# A minibinder for a glutaredoxin domain-containing protein

The starting design was a 65-residue minibinder with three helices. It sat with its second and third helices against the target, a glutaredoxin domain-containing protein from Bacillota.

Target sequence: MKVVMYGTKACPDCVEAEEILKEKGIQYLYMEFSDNIGYLKRFLTLRDTNLIFDEVKENHWVGVPCFQFQDGSLSLDIDEVVKRADEEA

Starting sequence: MSREEEIKESAEKVKKFLKKKDPELLEIFLKMVEDWLKNPEENEGGKDRSFEIMKAVLDKLIKNQ

Here is the predicted structure of the unmutated complex.
């Protein structure tokens, strides 16, 4: 399974999530916002157009880490990513 | 400086940067700032990370332009 991770090393939850992906041997592409403004723009567009961010917006959170699967679906939950990787294994 | 003033000051810096570089991204960013300003004190403590996280990212992006 290959997943795209949106986030930043300035976020401790993102640092922890990357460690989990490495530990579980899950292939990932990290779109770290401070590396490329285009990654930030991609994330904010997803955040603005997907209902999973409704609670994020209500609570004034950034919404990271955010994971996008190969089918284009999104998750904000590292445990869901691990579960899907196990199911696809 | 109050949390609200910090957010407004950072937003003005980012606004200047994005206005020329990516006006579409600027529009998206300003929606986030509006959300932060609705409850500026709520971003203190545990939720403070949202503004501080984005400030760190945007400061680095501006510095590296």
């Amino acid at each position: 399974m290959k997943v795209v991770m949106y986030g930043t090393k300035a976020c401790p939850d993102c640092v922890e999530a990357e460690e989990i992906l490495k530990e579980k041997g899950i292939q990932y592409l990290y779109m770290e916002f401070s590396d490329n403004i285009g990654y930030l723009k991609r994330f904010l567009t997803l955040r603005d157009t997907n209902l999973i961010f409704d609670e994020v917006k209500e609570n004034h959170w950034v919404g990271v880490p955010c994971f996008q699967f190969q089918d284009g679906s999104l998750s904000l939950d590292i445990d869901e990513v691990v579960k899907r990787a196990d199911e696809e294994a | 400086m109050s949390r609200e003033e910090e957010i407004k000051e950072s937003a003005e810096k980012v606004k200047k940067f994005l206005k020329k570089k990516d006006p579409e991204l600027l529009e998206i960013f300003l929606k986030m700032v509006e959300d932060w300003l609705k409850n500026p004190e709520e971003n203190e403590g545990g939720k403070d990370r949202s503004f501080e996280i984005m400030k760190a990212v945007l400061d680095k992006l501006i510095k590296n332009q």

The binder's second helix lay along target Ile37, Lys41 and Leu44, with binder Asp22 and Glu24 forming salt bridges to that lysine. Its third helix stretched from the target loop containing His60, Trp61 and Val62 to target Phe33 and Ser34. All structures were predicted, and each effect came from comparing computed interfaces, with nothing measured.

1. The first variant combined Leu25Gln and Ile53Trp. Leu25 had rested against target Ile37 and Lys41, and Ile53 against target Cys11 and Val62. The pair was predicted to weaken binding greatly, and the binder could not be placed reliably. A polar group on a hydrophobic patch, an oversized ring, or both may have been responsible.

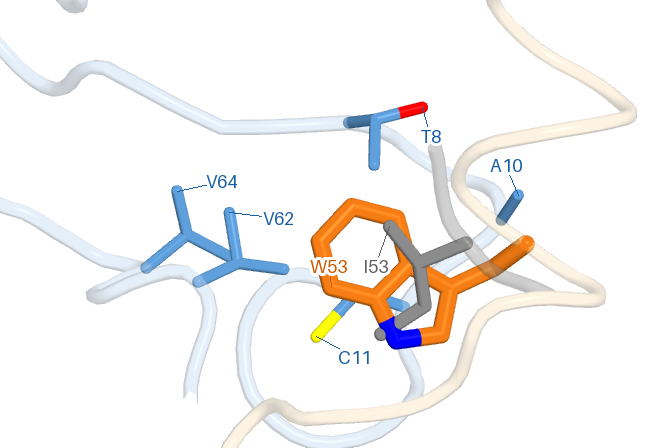
Ile53Trp is shown with the old side chain in gray, the new one in orange, and target residues including Cys11 and Val62 in blue. These views use one predicted model apiece and draw its polar contacts as dashes; the text counts only contacts that most of the models share.

2. Next came Lys31Leu and Arg49Ser. Lys31 had formed a salt bridge with target Asp48, while Arg49 grazed target Pro12. Computed binding stayed about level, and the start remained the working design. Neither new residue kept a steady contact, which suggested that this salt bridge was dispensable.

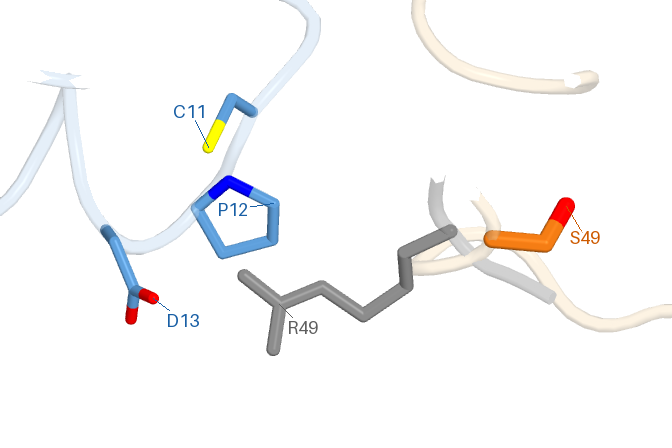
Arg49Ser is shown near target Cys11, Pro12 and Asp13.

3. Ile28Met and Lys47Tyr changed residues that had leaned on target Leu44 and Trp61, respectively. This variant was predicted to strengthen binding and became the working design. Met28 reached both target Lys41 and Leu44, while Tyr47 only brushed target His60. Binder Trp36 gained contact with target Val62, and the Lys31 salt bridge disappeared. Flexible methionine may have fitted this surface better, though neither mutation was tested alone.

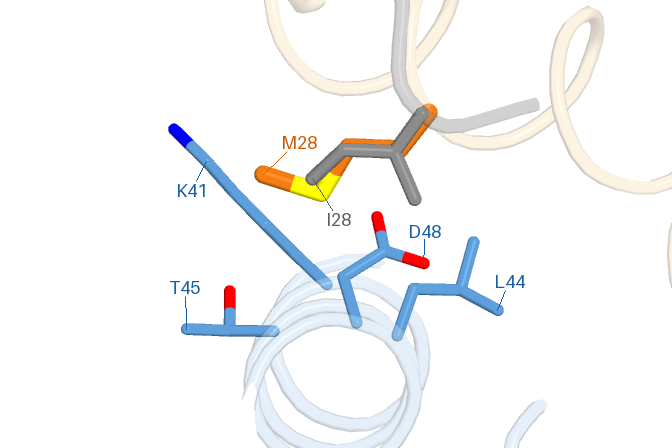
Ile28Met is shown with target Lys41, Leu44, Thr45 and Asp48.

4. Asn43Pro altered a loop residue touching target His60, and Met54Trp a third-helix residue nestled against target Leu40 and Val62. Together they were predicted to destabilize the complex severely. No dependable arrangement emerged, but proline could have distorted the loop, and tryptophan could have been too bulky for the site.

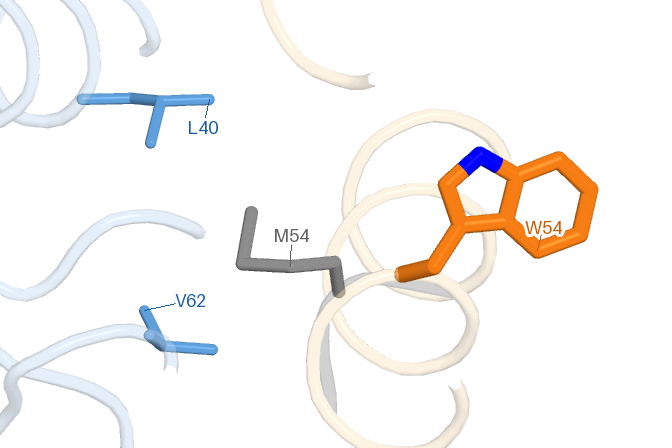
Met54Trp is overlaid on the earlier design's pose, beside target Leu40 and Val62.

5. Glu24Trp and Trp36Thr both fell in the second helix. Glu24 had paired with target Lys41, while Trp36 touched target His60 and Val62 and made a backbone hydrogen bond to that histidine. Computed binding went down sharply. The binder's position became uncertain, perhaps because a charge pair and a large hydrophobic side chain were removed together.

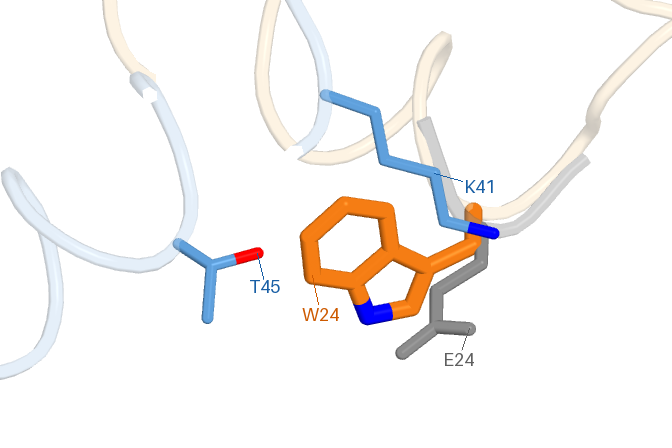
Glu24Trp is shown with target Lys41 and Thr45.

6. Glu24Pro and Leu25Val changed neighbors that both touched target Lys41, with Leu25 also meeting target Ile37. The combination was computed to be highly unfavorable. The binder shifted, bringing Val25 against target Leu40 and Leu44 and leaving Pro24 just skimming the latter. Binder Phe17 lost target Ile37. The original acid and leucine may have helped hold the helix in register.

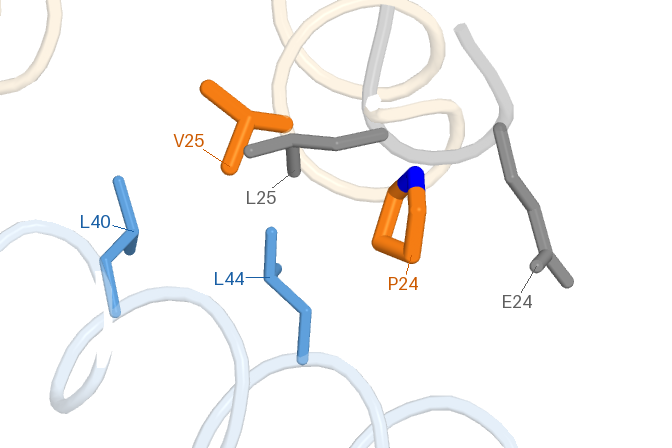
Glu24Pro and Leu25Val are shown near target Leu40 and Leu44, with the old binder overlaid on the new pose.

7. Trp36Asn came with Ala56Ile. Trp36 had lain against target His60 and Val62, and Ala56, in the third helix, had scarcely reached target Ala10. The variant was predicted to diminish binding greatly. Ile56 made fuller contact with that alanine, but Asn36 kept only the histidine, and binder Met32 lost target Leu44. A small polar residue probably could not replace the broad tryptophan ring, although Ile56 may have contributed.

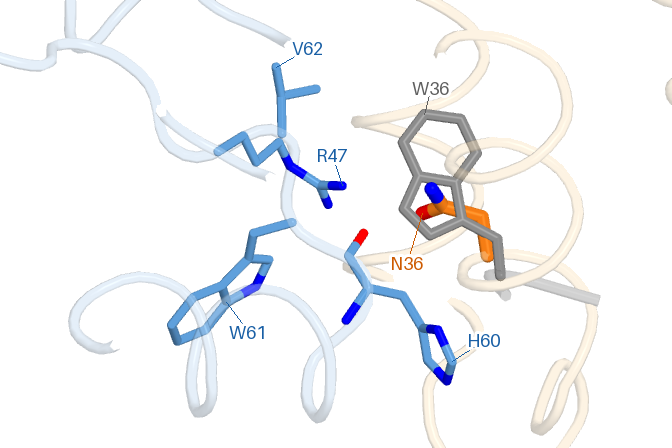
Trp36Asn is shown with target Arg47, His60, Trp61 and Val62.

8. Glu42Asp and Asn43Leu lay in the loop facing target His60, which Glu42 touched lightly and Asn43 more fully. Computed binding went down. Asp42 kept the glancing contact, while Leu43 had no lasting partner, so this loop position may have been better suited to polar asparagine.

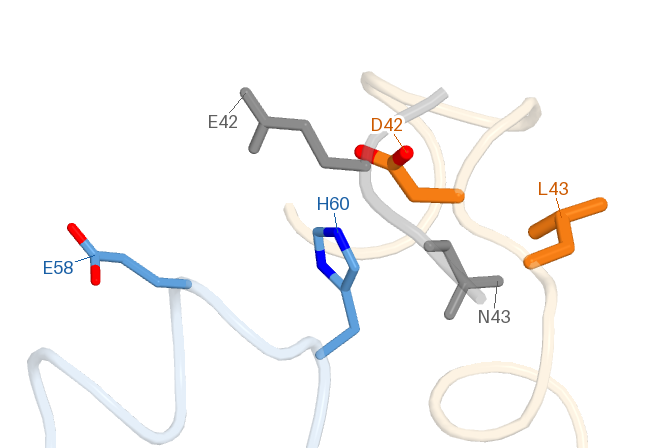
Glu42Asp and Asn43Leu are shown near target Glu58 and His60.

9. Leu25Trp and Leu61Ile changed leucines that shared target Ile37. Leu25 also met target Lys41, and Leu61, in the third helix, met target Ser34. These mutations were predicted to destabilize the complex heavily. No trustworthy placement was found, possibly because tryptophan crowded the target helix or isoleucine's different branching spoiled the fit.

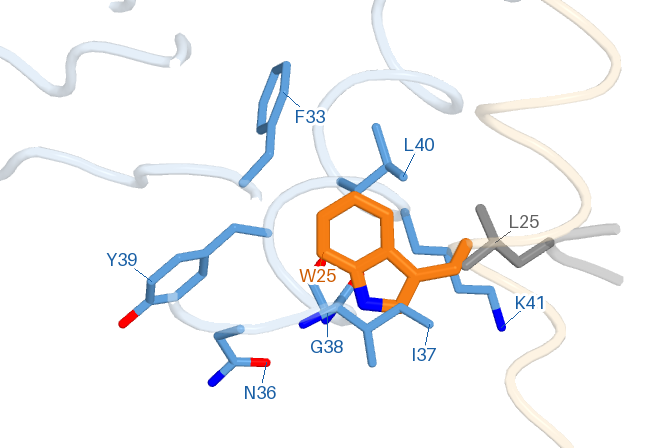
Leu25Trp is overlaid on the earlier design's pose, near target Phe33, Ile37, Leu40 and Lys41.

10. Met28Glu and Tyr47Leu followed. Met28 had spanned target Lys41 and Leu44, and Tyr47 had grazed target His60. The variant was computed to be strongly unfavorable. Leu47 settled against that histidine, but Glu28 sat close to target Asp48. Repulsion between the acids, along with the loss of methionine's hydrophobic contacts, was a likely cause.

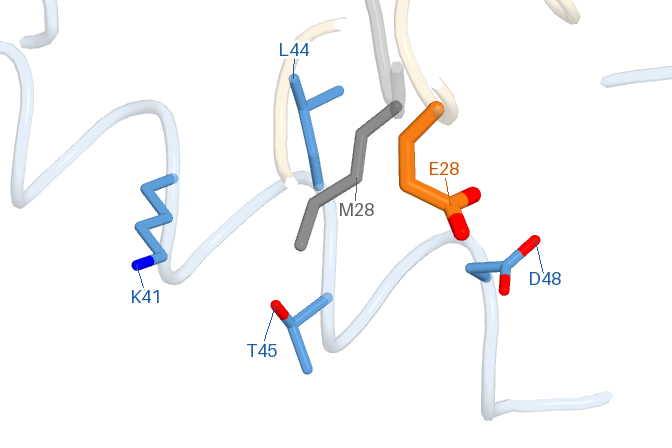
Met28Glu is shown with target Lys41, Leu44, Thr45 and Asp48.

11. Phe29Tyr, in the second helix, and Asn39His, in the following loop, changed residues that had only brushed target Leu44 and His60, respectively. The pair was predicted to boost binding greatly, and this became the working design. His39 rested against target His60, while Tyr29 stayed marginal. Elsewhere, Leu25 gained target Leu40, Met28 traded target Lys41 for Thr45, and Met32 traded target Leu44 for Val62. The gain may have come from the second helix settling differently, the new histidine contact, or both.

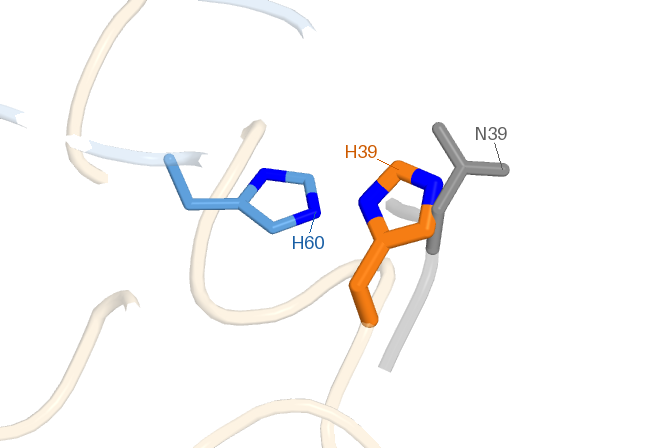
Asn39His is shown beside target His60.

12. Phe17Leu changed a first-helix residue touching target Ile37, and Met28Leu one lying across target Leu44 and Thr45. Computed binding dropped steeply. Leu17 made no stable contact, Leu28 kept only target Leu44, and binder Met32 and Ile53 both lost target Val62. The shorter side chains may have lacked the necessary reach.

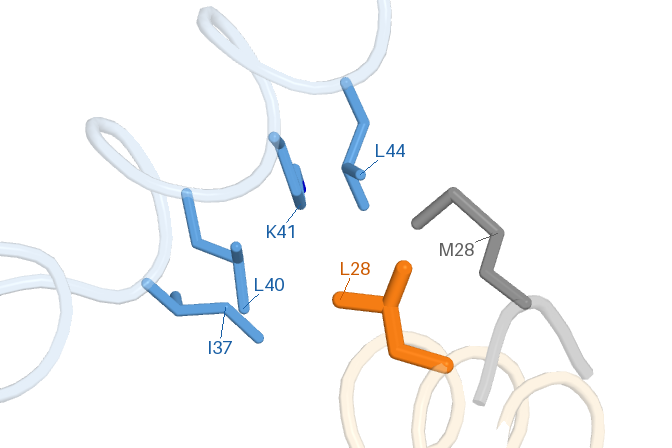
Met28Leu is shown near target Ile37, Leu40, Lys41 and Leu44, with the old binder overlaid on the new pose.

13. His39Asn was paired with Ala56Ser. His39 had leaned on target His60, and Ala56 had skimmed target Ala10. Predicted binding was essentially unchanged, so the working design was retained. Both replacements kept those contacts, though Met28 lost target Thr45. Histidine therefore seemed unnecessary, which pointed toward Tyr29 as the source of the earlier gain, unless Ser56 masked a loss.

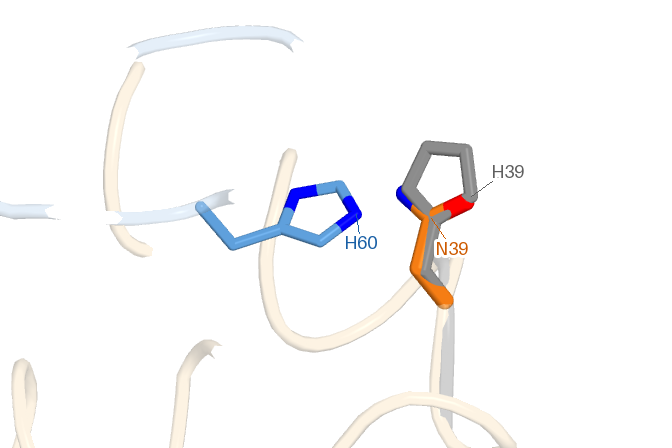
His39Asn is shown beside target His60.

14. His39Glu and Glu42Met shared a loop, where His39 touched target His60 and Glu42 now had no regular partner. The variant was predicted to weaken binding substantially. Glu39 hardly reached the target histidine, and Met42 made no steady contact. Binder Asp35 also lost its hydrogen bond to target His60, so a new acid nearby may have disturbed that arrangement.

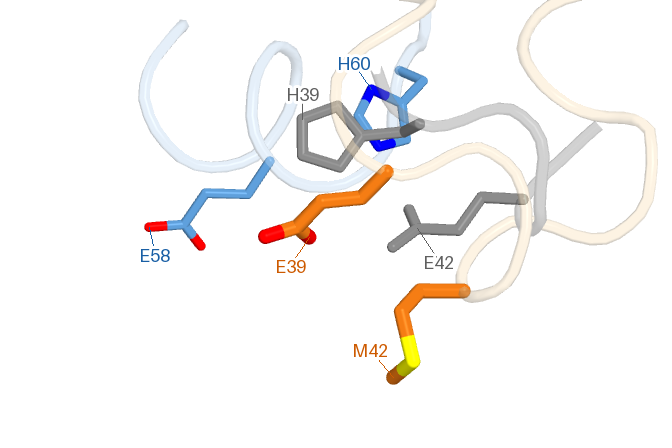
His39Glu and Glu42Met are shown near target Glu58 and His60.

15. Gly46Ser came with Met54Trp. Gly46, in a loop, had lightly touched target Asn59, His60 and Trp61, while Met54 sat against target Leu40 and Val62. The pair was predicted to diminish binding markedly. Yet Ser46 formed a hydrogen bond to target Trp61, and Trp54 added target Phe33, Phe43 and Leu44 to methionine's partners. Meanwhile, binder Met32 left target Arg47 and Val62 for Leu44. The large ring may have won its contacts by displacing its neighbors, or the loop may have needed glycine's flexibility.

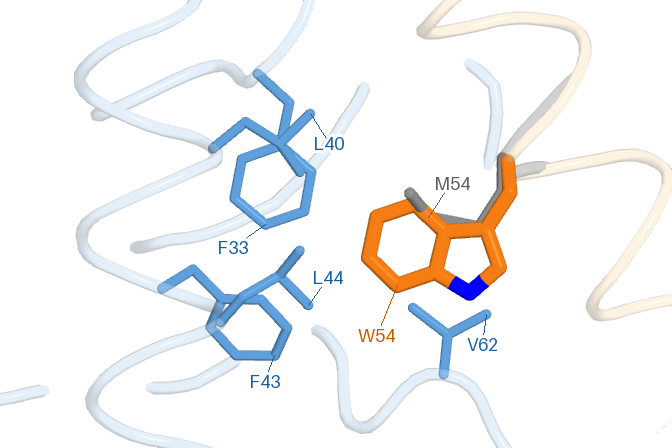
Met54Trp is shown among target Phe33, Leu40, Phe43, Leu44 and Val62.

16. Phe17Trp was combined with Ser50Ala. Phe17 had touched target Ile37, while Ser50, in the third helix, met target Trp61 and hydrogen-bonded to the backbone of target His60 and Val62. Computed binding barely moved, and neither mutation was kept. Trp17 and Ala50 preserved the packing, but alanine lacked the hydroxyl for those bonds. They may have added little, or the larger ring may have compensated.

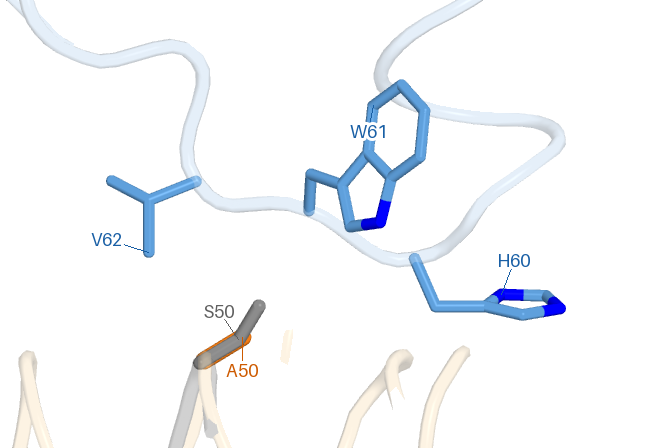
Ser50Ala is shown with target His60, Trp61 and Val62.

The best design overall was variant 11, carrying Ile28Met, Phe29Tyr, Asn39His and Lys47Tyr. Its interface was modelled with confidence, and it was predicted to bind far more strongly than the start.

Final sequence: MSREEEIKESAEKVKKFLKKKDPELLEMYLKMVEDWLKHPEENEGGYDRSFEIMKAVLDKLIKNQ

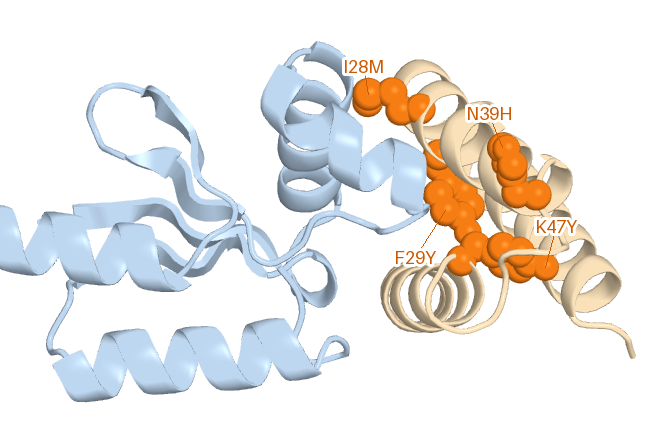
The final complex is shown with the target in pale blue, the binder in pale orange, and side chains that differ from the start as orange spheres.

Because mutations came in pairs, the preferences at single positions remained inferences. The predictions favored a closely fitted hydrophobic center on the binder: Leu25 against target Ile37, Leu40 and Lys41, and flexible Met28, Met32 and Met54 across target Leu40, Leu44 and Val62. Binder Ile53, Val57 and Leu61 extended this surface along the third helix. Aromatic residues were favored at binder positions 17 and 36, and tyrosines at 29 and 47 accompanied the gains despite little direct contact.

At the edges, the predictions favored acidic Asp22 and Glu24 beside target Lys41, and Asp35 with histidine or asparagine at binder position 39 beside target His60. Binder Lys31, Arg49 and Ser50 appeared more tolerant of change. The predictions disfavored variants with tryptophan at binder positions 25, 53 or 54, an acid at 28 or 39, proline at 24 or 43, valine or glutamine at 25, or a smaller side chain at 17 or 36.